The target is a transcriptional regulator with the sequence: MIPTIRIIPRDVVAEKLAIAPAVLIRYEDRGLVHAVREGDVEGYSPTEVRRIWTILSFQRDLGINLAGVETILKLRDQMAQVHRRLDSFTRELRDLIERDSGSDFDSGSDVETDA

The starting nanobody, numbered sequentially along its chain, is: QVQLVESGGGLVQAGDSLRLSCAASGRGFSSYIMGWFRQALGKEREFVAVIGSSGRSTYYTDSVKGRFTISRDNAKNTVYLQMNSLKPEDTAVYYCARIDLDDNYGFTDSEIKYYWGQGTQVTVSS

Structure prediction before any mutation:
Amino acid sequence: MIPTIRIIPRDVVAEKLAIAPAVLIRYEDRGLVHAVREGDVEGYSPTEVRRIWTILSFQRDLGINLAGVETILKLRDQMAQVHRRLDSFTRELRDLIERDSGSDFDSGSDVETDA
Amino acid sequence: QVQLVESGGGLVQAGDSLRLSCAASGRGFSSYIMGWFRQALGKEREFVAVIGSSGRSTYYTDSVKGRFTISRDNAKNTVYLQMNSLKPEDTAVYYCARIDLDDNYGFTDSEIKYYWGQGTQVTVSS
Repeated sequence: MIPTIRIIPRDVVAEKLAIAPAVLIRYEDRGLVHAVREGDVEGYSPTEVRRIWTILSFQRDLGINLAGVETILKLRDQMAQVHRRLDSFTRELRDLIERDSGSDFDSGSDVETDA
Repeated sequence: QVQLVESGGGLVQAGDSLRLSCAASGRGFSSYIMGWFRQALGKEREFVAVIGSSGRSTYYTDSVKGRFTISRDNAKNTVYLQMNSLKPEDTAVYYCARIDLDDNYGFTDSEIKYYWGQGTQVTVSS
């Protein structure tokens, strides 16, 4: 077993997801995921593996074609960007209010990790 | 339809190198994932290497990593397999393949549609 903490080899990913390696190459060709290289081993970060799993789930489990998946992922990225901007504005407003009145209460919100 | 013609096989000694070529006819070569497979006498056809449509992404079976290099020339509609440090275990008929992946289907080897060439014999003597 050779996978390092940083990289999961393509063959391990393909085996775990029960897909042919050519499927991973197609995702790379389409720019949906990016392989990283460590020495002679080429594979994916854990973040990229989760992205592969997401793409595969849309295609295999939900029947969305690859073009549709590309569009969905683009929209998710745009929504995450909007969310980050709203968080930044909220923090700025909180800081301004705390400068005048002093409040240490933060709003709780979840932010999905980007790939 | 797609026609794939392999060439470059032959009889060589262990440690030698060979370069296989695969000429593809038909339209859209630059859009397809291509691969090399091999079949030794009495064994099932096995994966050797695959290359993405742009030539940037490659993947190899473990037994050939570091010795074999897949490449392509999209202007010439040709895929190559450079085989270095050949071993008797590499003896097989080598097949070029176009790997046809349906956006909606085809995630396992049994579900993927392959277009095969006729093959070229590579024999490595000790």

All structures and outcomes here come from computer prediction, and none has been measured at the bench.

The first trial, S110G with Y114F, is predicted to impair binding. Neither CDR3 position holds a steady target contact before or after, so the effect is probably indirect. Elsewhere in the loop, Ile99 leaves the target's Ala22, and Phe107 loses its main-chain hydrogen bond with the target's Ala20. The starting design remains the running best.

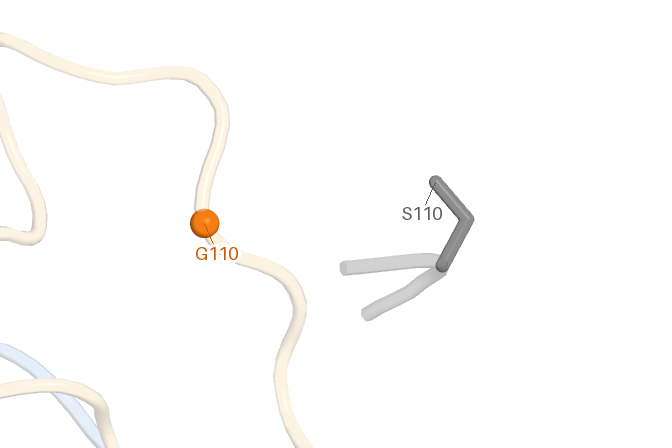
S110G, with the old binder laid onto the new pose and no target residue near enough to draw; close-ups show old side chains in gray, new ones in orange and target residues in blue. Here and below, any dashes link polar atoms that lie close in one sampled model; some don't hold up in repeat predictions, and the text doesn't count them.

S57I with F107I is expected to hurt. In CDR2, Ile57 still lies against the target's Ile25 and Glu28, but has no hydroxyl to keep serine's hydrogen bond to Glu28. In CDR3, Ile107 retains phenylalanine's packing against the target's Leu56, Gln59 and Arg60, but loses the main-chain bond with Ala20. Either missing bond could explain the cost, and both changes are dropped.

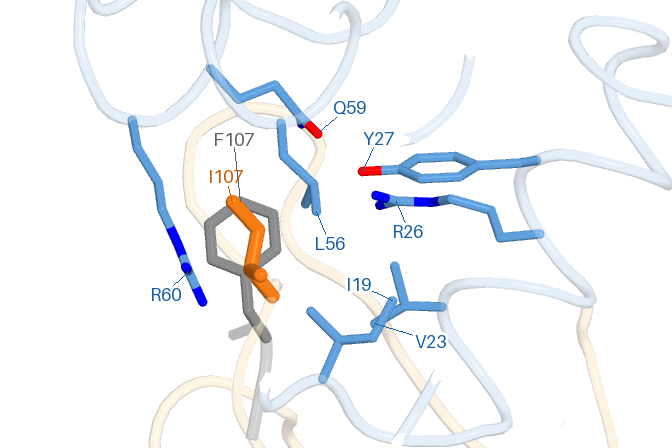
F107I among the target's Val23, Tyr27, Leu56, Gln59 and Arg60.

G52K with D103Y is predicted to impair binding severely. The variant cannot be placed reliably, so only the old contacts offer clues. Gly52 in CDR2 grazes the target's Ile25 and Asp29, where a lysine may not fit. Asp103 in CDR3 forms salt bridges with the target's Arg26 and Arg30, which a neutral tyrosine cannot replace.

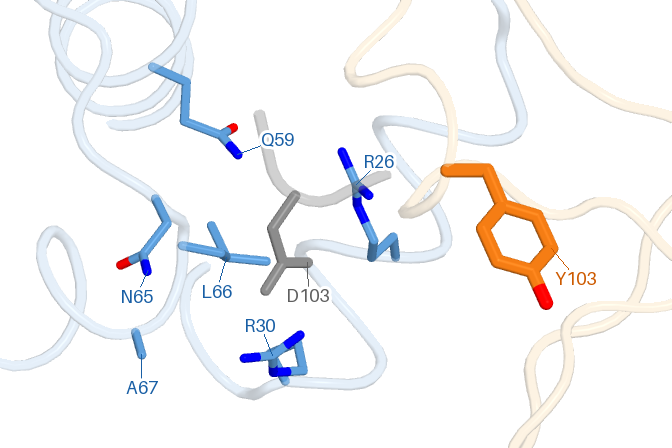
D103Y laid onto the earlier design's pose, near the target's Arg26, Arg30, Gln59 and Leu66.

The next trial, I33M with L101W, is predicted to improve binding. In CDR1, the longer, more flexible Met33 keeps isoleucine's contacts with the target's Ile25 and Arg26 and also reaches Ala22, which the binder's Ile99 vacates. In CDR3, Trp101 covers the target's Ala22, Val23 and Arg26 as leucine did, though its backbone no longer bonds to Arg26. The binder's Val50 also settles against Ile25. Fuller coverage of this largely nonpolar helical face is a plausible reason for the gain, and the pair goes forward as the running best.

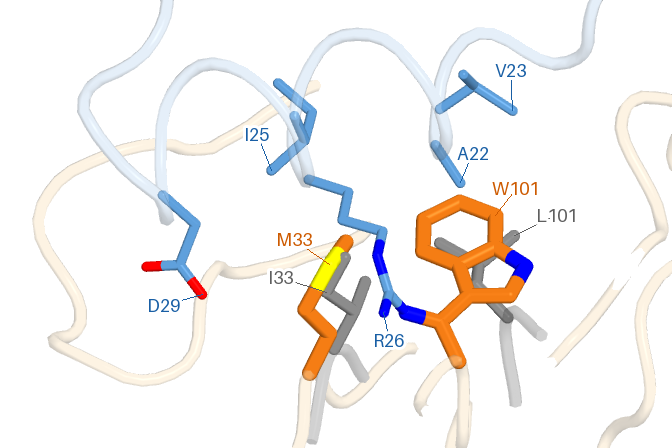
I33M and L101W beside the target's Ala22, Val23, Ile25 and Arg26.

Together, S53R, Y59D and W101N are expected to help. In CDR2, Arg53 keeps the backbone hydrogen bond to the target's Asp29 and trades serine's side-chain bond for packing and a salt bridge, despite the like charge of the target's Arg30 nearby. Asp59, also in CDR2, stays against the target's Arg10 and Ile25 but releases Pro21, which the framework's Phe47 takes up. Asn101 gives up tryptophan's packing and only brushes the target's Arg30, while the backbone of the binder's Asp100 now bonds to Arg26. The new charge pair is an attractive explanation, though it cannot be singled out. All three changes join the running best.

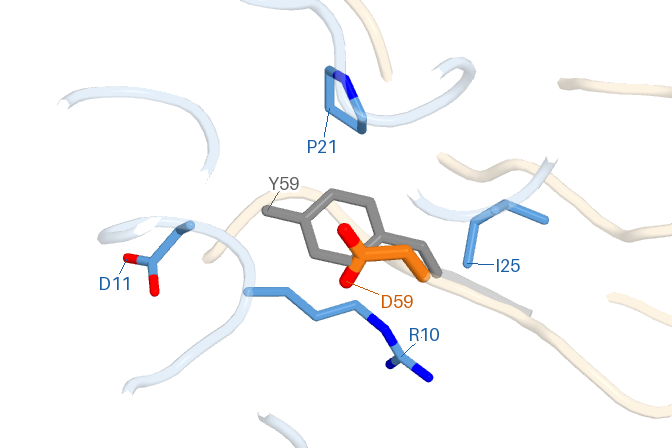
Y59D with the target's Arg10, Asp11, Pro21 and Ile25.

A large loss in binding is predicted for S57M, I112Y and Y114I, which leave no trustworthy model of the complex. Methionine cannot reproduce the hydrogen bond from Ser57 to the target's Glu28. Ile112 and Tyr114 in CDR3 only skim the target around Ala22, so replacing them may instead disturb the loop's shape.

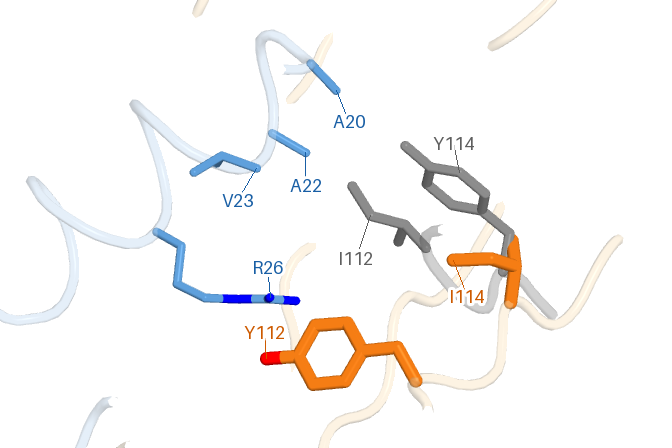
I112Y and Y114I laid onto the earlier design's pose, near the target's Ala20, Ala22, Val23 and Arg26.

Reverting two positions with R53S and D59Y is predicted to impair binding. Ser53 hydrogen-bonds to the target's Asp29, but the salt bridge is gone. Tyr59 reclaims the target's Pro21 from the binder's Phe47, and packs against and bonds to the target's Asp11. Since Asn101 is still present, the comparison suggests that Arg53, Asp59 or both contribute in their own right, and both are kept.

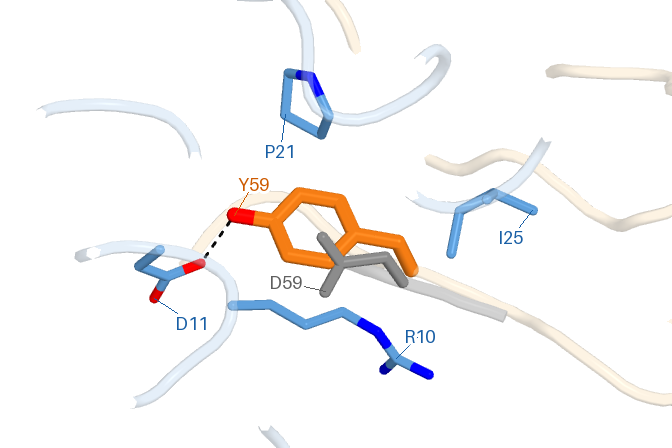
D59Y beside the target's Arg10, Asp11, Pro21 and Ile25.

R53G with D59Y is also expected to hurt. Gly53 holds the target's Asp29 through its backbone alone, and Tyr59 again takes Pro21 from the binder's Phe47. The binder's Ser54 gains hydrogen bonds to Asp29 and its Lys65 pairs with the target's Asp11, but these evidently do not compensate.

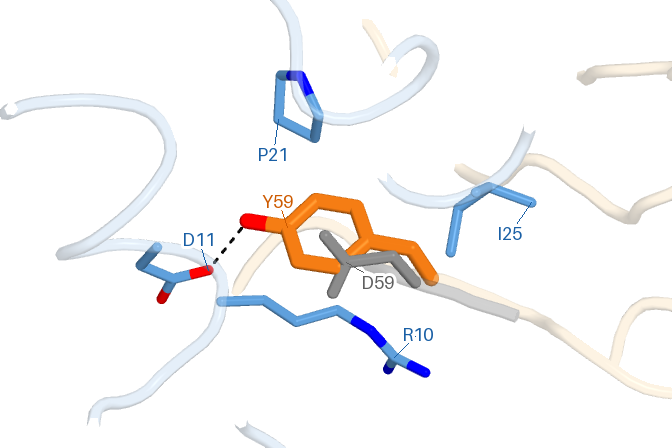
D59Y in this variant, with the target's Arg10, Asp11, Pro21 and Ile25.

The CDR3 changes D100L, D103S and I112T are expected to hurt badly. Leu100 loses the backbone bond to the target's Arg26, and Thr112 retains only a faint touch on the target's Ala20. Asp103 had a salt bridge with the target's Arg30, a backbone bond to Gln59 and packing against Asn65 and Leu66, whereas Ser103 merely grazes Arg26. Stripping two acids from a loop that faces arginines probably accounts for much of the loss.

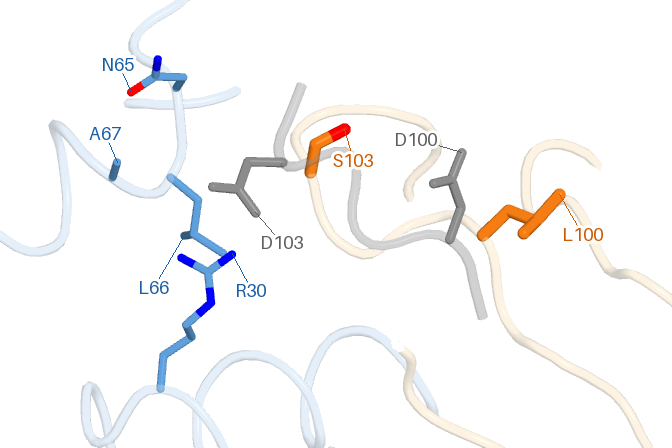
D103S and D100L near the target's Arg30, Asn65, Leu66 and Ala67.

G52N, D59W and G106I are predicted to impair binding. Asn52 adds packing and a hydrogen bond at the target's Asp29. Trp59 spreads beyond the target's Arg10 and Ile25 to Asp11, Ala14, Pro21 and Leu24, and bonds to Asp11. In CDR3, Ile106 loses glycine's light touch on the target's Val23, and the binder's Val50 slips off Ala22. With so much gained and so little lost, the contacts do not explain the result.

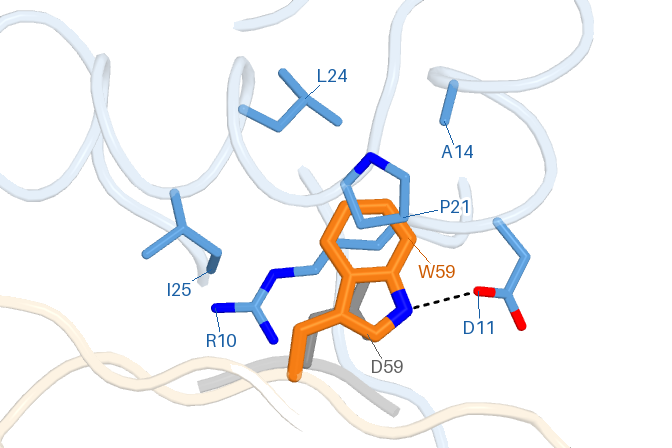
D59W against the target's Arg10, Asp11, Ala14, Pro21, Leu24 and Ile25.

Weaker binding is also predicted for D59E, D103N and F107Y. Glu59 reaches a salt bridge with the target's Arg10, but brings its charge close to the target's Asp11. Asn103, similar in size to aspartate but neutral, keeps only the contact with the target's Asn65, losing Arg30, Gln59 and Leu66. Tyr107 preserves most of phenylalanine's contacts but leaves the target's Val23. The lost charge at binder position 103 is a likely contributor.

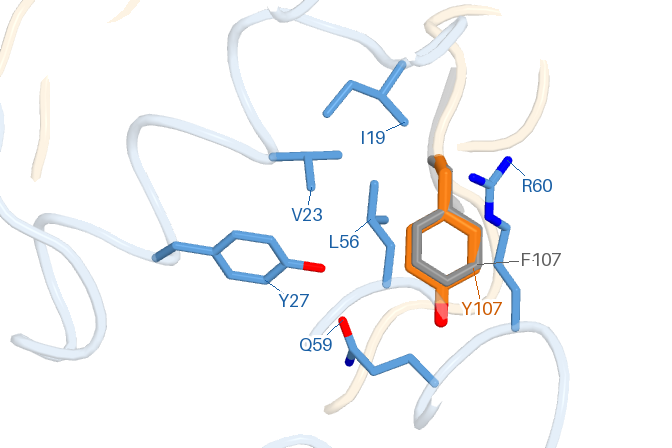
F107Y among the target's Val23, Tyr27, Leu56, Gln59 and Arg60.

M33I with D59Y is predicted to impair binding sharply. Ile33 no longer reaches the target's Ala22, and the binder's Val50 leaves it too, although Ile99 returns there. Tyr59 adds the target's Pro21 and Asp11, while the binder's Ser57 stops packing against Glu28. Arg53 is retained here, and the loss is larger than in the other Tyr59 reversions, which suggests that Met33 matters. The running best keeps Met33 and Asp59.

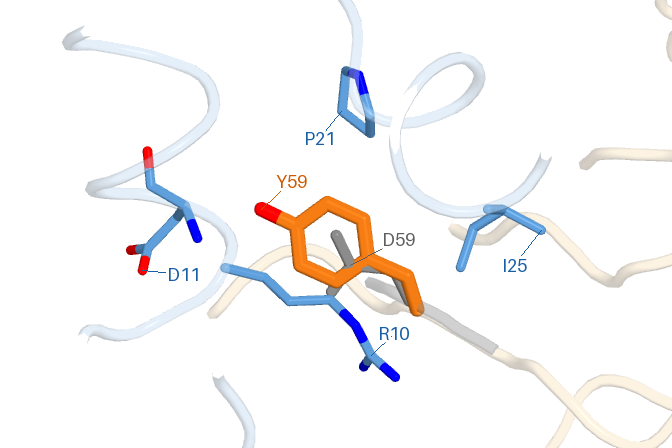
D59Y next to the target's Arg10, Asp11, Pro21 and Ile25.

G52N with D102E is expected to leave binding about the same. Asn52 again packs against and bonds to the target's Asp29, while Glu102 in CDR3 loses aspartate's marginal contact with the target's Arg26. Asparagine thus seems tolerated at 52, which points to Trp59 or Ile106 in the earlier trial that contained it. Neither change is carried forward.

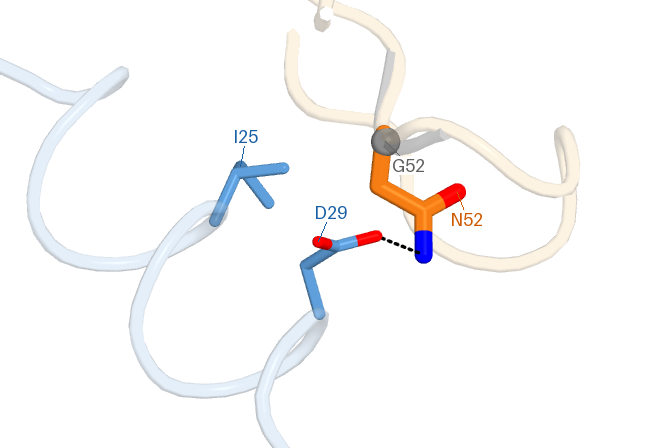
G52N beside the target's Ile25 and Asp29.

V50Y, T58Q and D109Y are expected to hurt greatly, and no dependable pose emerges. Val50 in CDR2 sits against the target's Ala22 and Ile25, where a tyrosine ring could well be too bulky. Thr58 bonds to the target's Arg10 through its backbone, which glutamine could in principle preserve, and Asp109 in CDR3 only skims the target's Ala20. Crowding at 50 is a reasonable but unproven explanation.

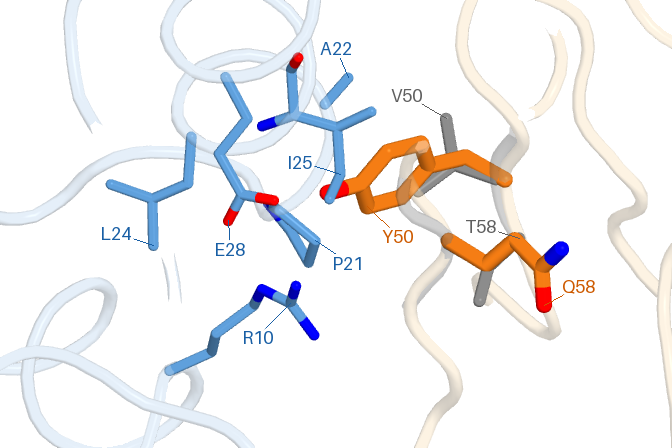
V50Y and T58Q laid onto the earlier design's pose, near the target's Arg10, Pro21, Ala22, Ile25 and Glu28.

Little difference in binding is predicted for G106Q with Y114H. Gln106 brushes the target's Arg26 as well as the Val23 that glycine grazed, and His114 loses tyrosine's slight contact with the target's Ala22. The binder's Asp103 gains hydrogen bonds to the target's Gln59 and Leu66, without apparent benefit. The running best is unchanged.

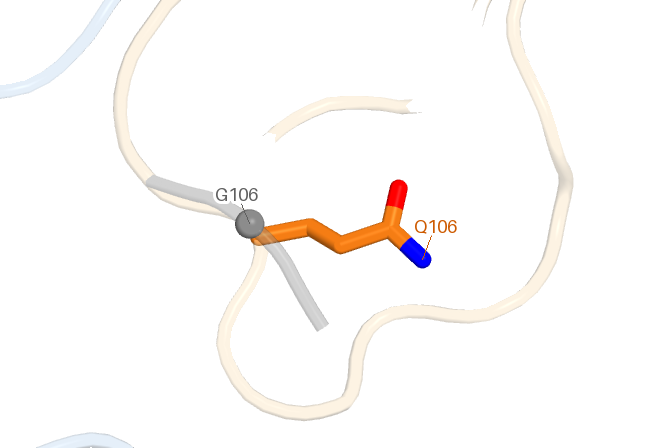
G106Q, with no target residue close enough to be drawn.

The best design overall carries I33M, S53R, Y59D and L101N. It has a confidently modelled interface and is predicted to bind far better than the start: QVQLVESGGGLVQAGDSLRLSCAASGRGFSSYMMGWFRQALGKEREFVAVIGRSGRSTDYTDSVKGRFTISRDNAKNTVYLQMNSLKPEDTAVYYCARIDNDDNYGFTDSEIKYYWGQGTQVTVSS

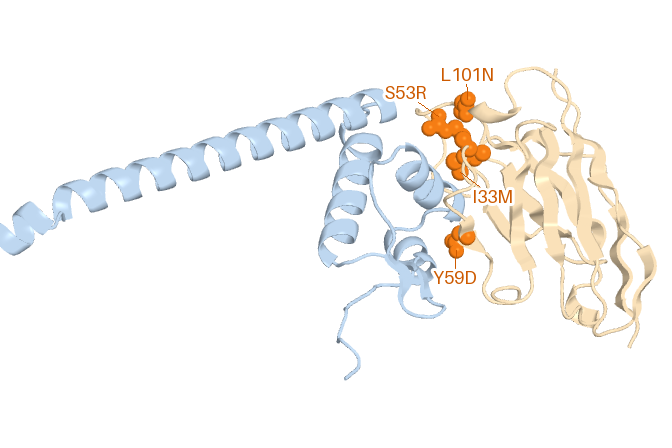
The final complex, with the target in pale blue, the binder in pale orange and the side chains that differ from the start as orange spheres.

On this target, the predictions favor snug nonpolar coverage of Pro21, Ala22 and Ile25, supplied by the binder's Phe47, a flexible Met33 and a compact Val50. Around that patch they favor complementary polar groups: an arginine at binder position 53 for the target's Asp29, a serine hydroxyl at 57 for Glu28, and an aspartate at 103 for Arg30. The binder's Phe107 covers the target's Val23, Leu56, Gln59 and Arg60 while bonding to the Ala20 backbone. At binder position 59, the small aspartate is preferred, since variants with tyrosine, tryptophan or glutamate all fare worse despite touching more of the target, and position 101 does not appear to need a large hydrophobe.

The predictions argue against neutralizing the binder's Asp103, removing the hydroxyl at 57, putting long or bulky side chains at 50 or 52, and assuming that CDR3 residues with little target contact are free to vary. Because every trial combines changes, these preferences remain inferences, firmest where several trials agree.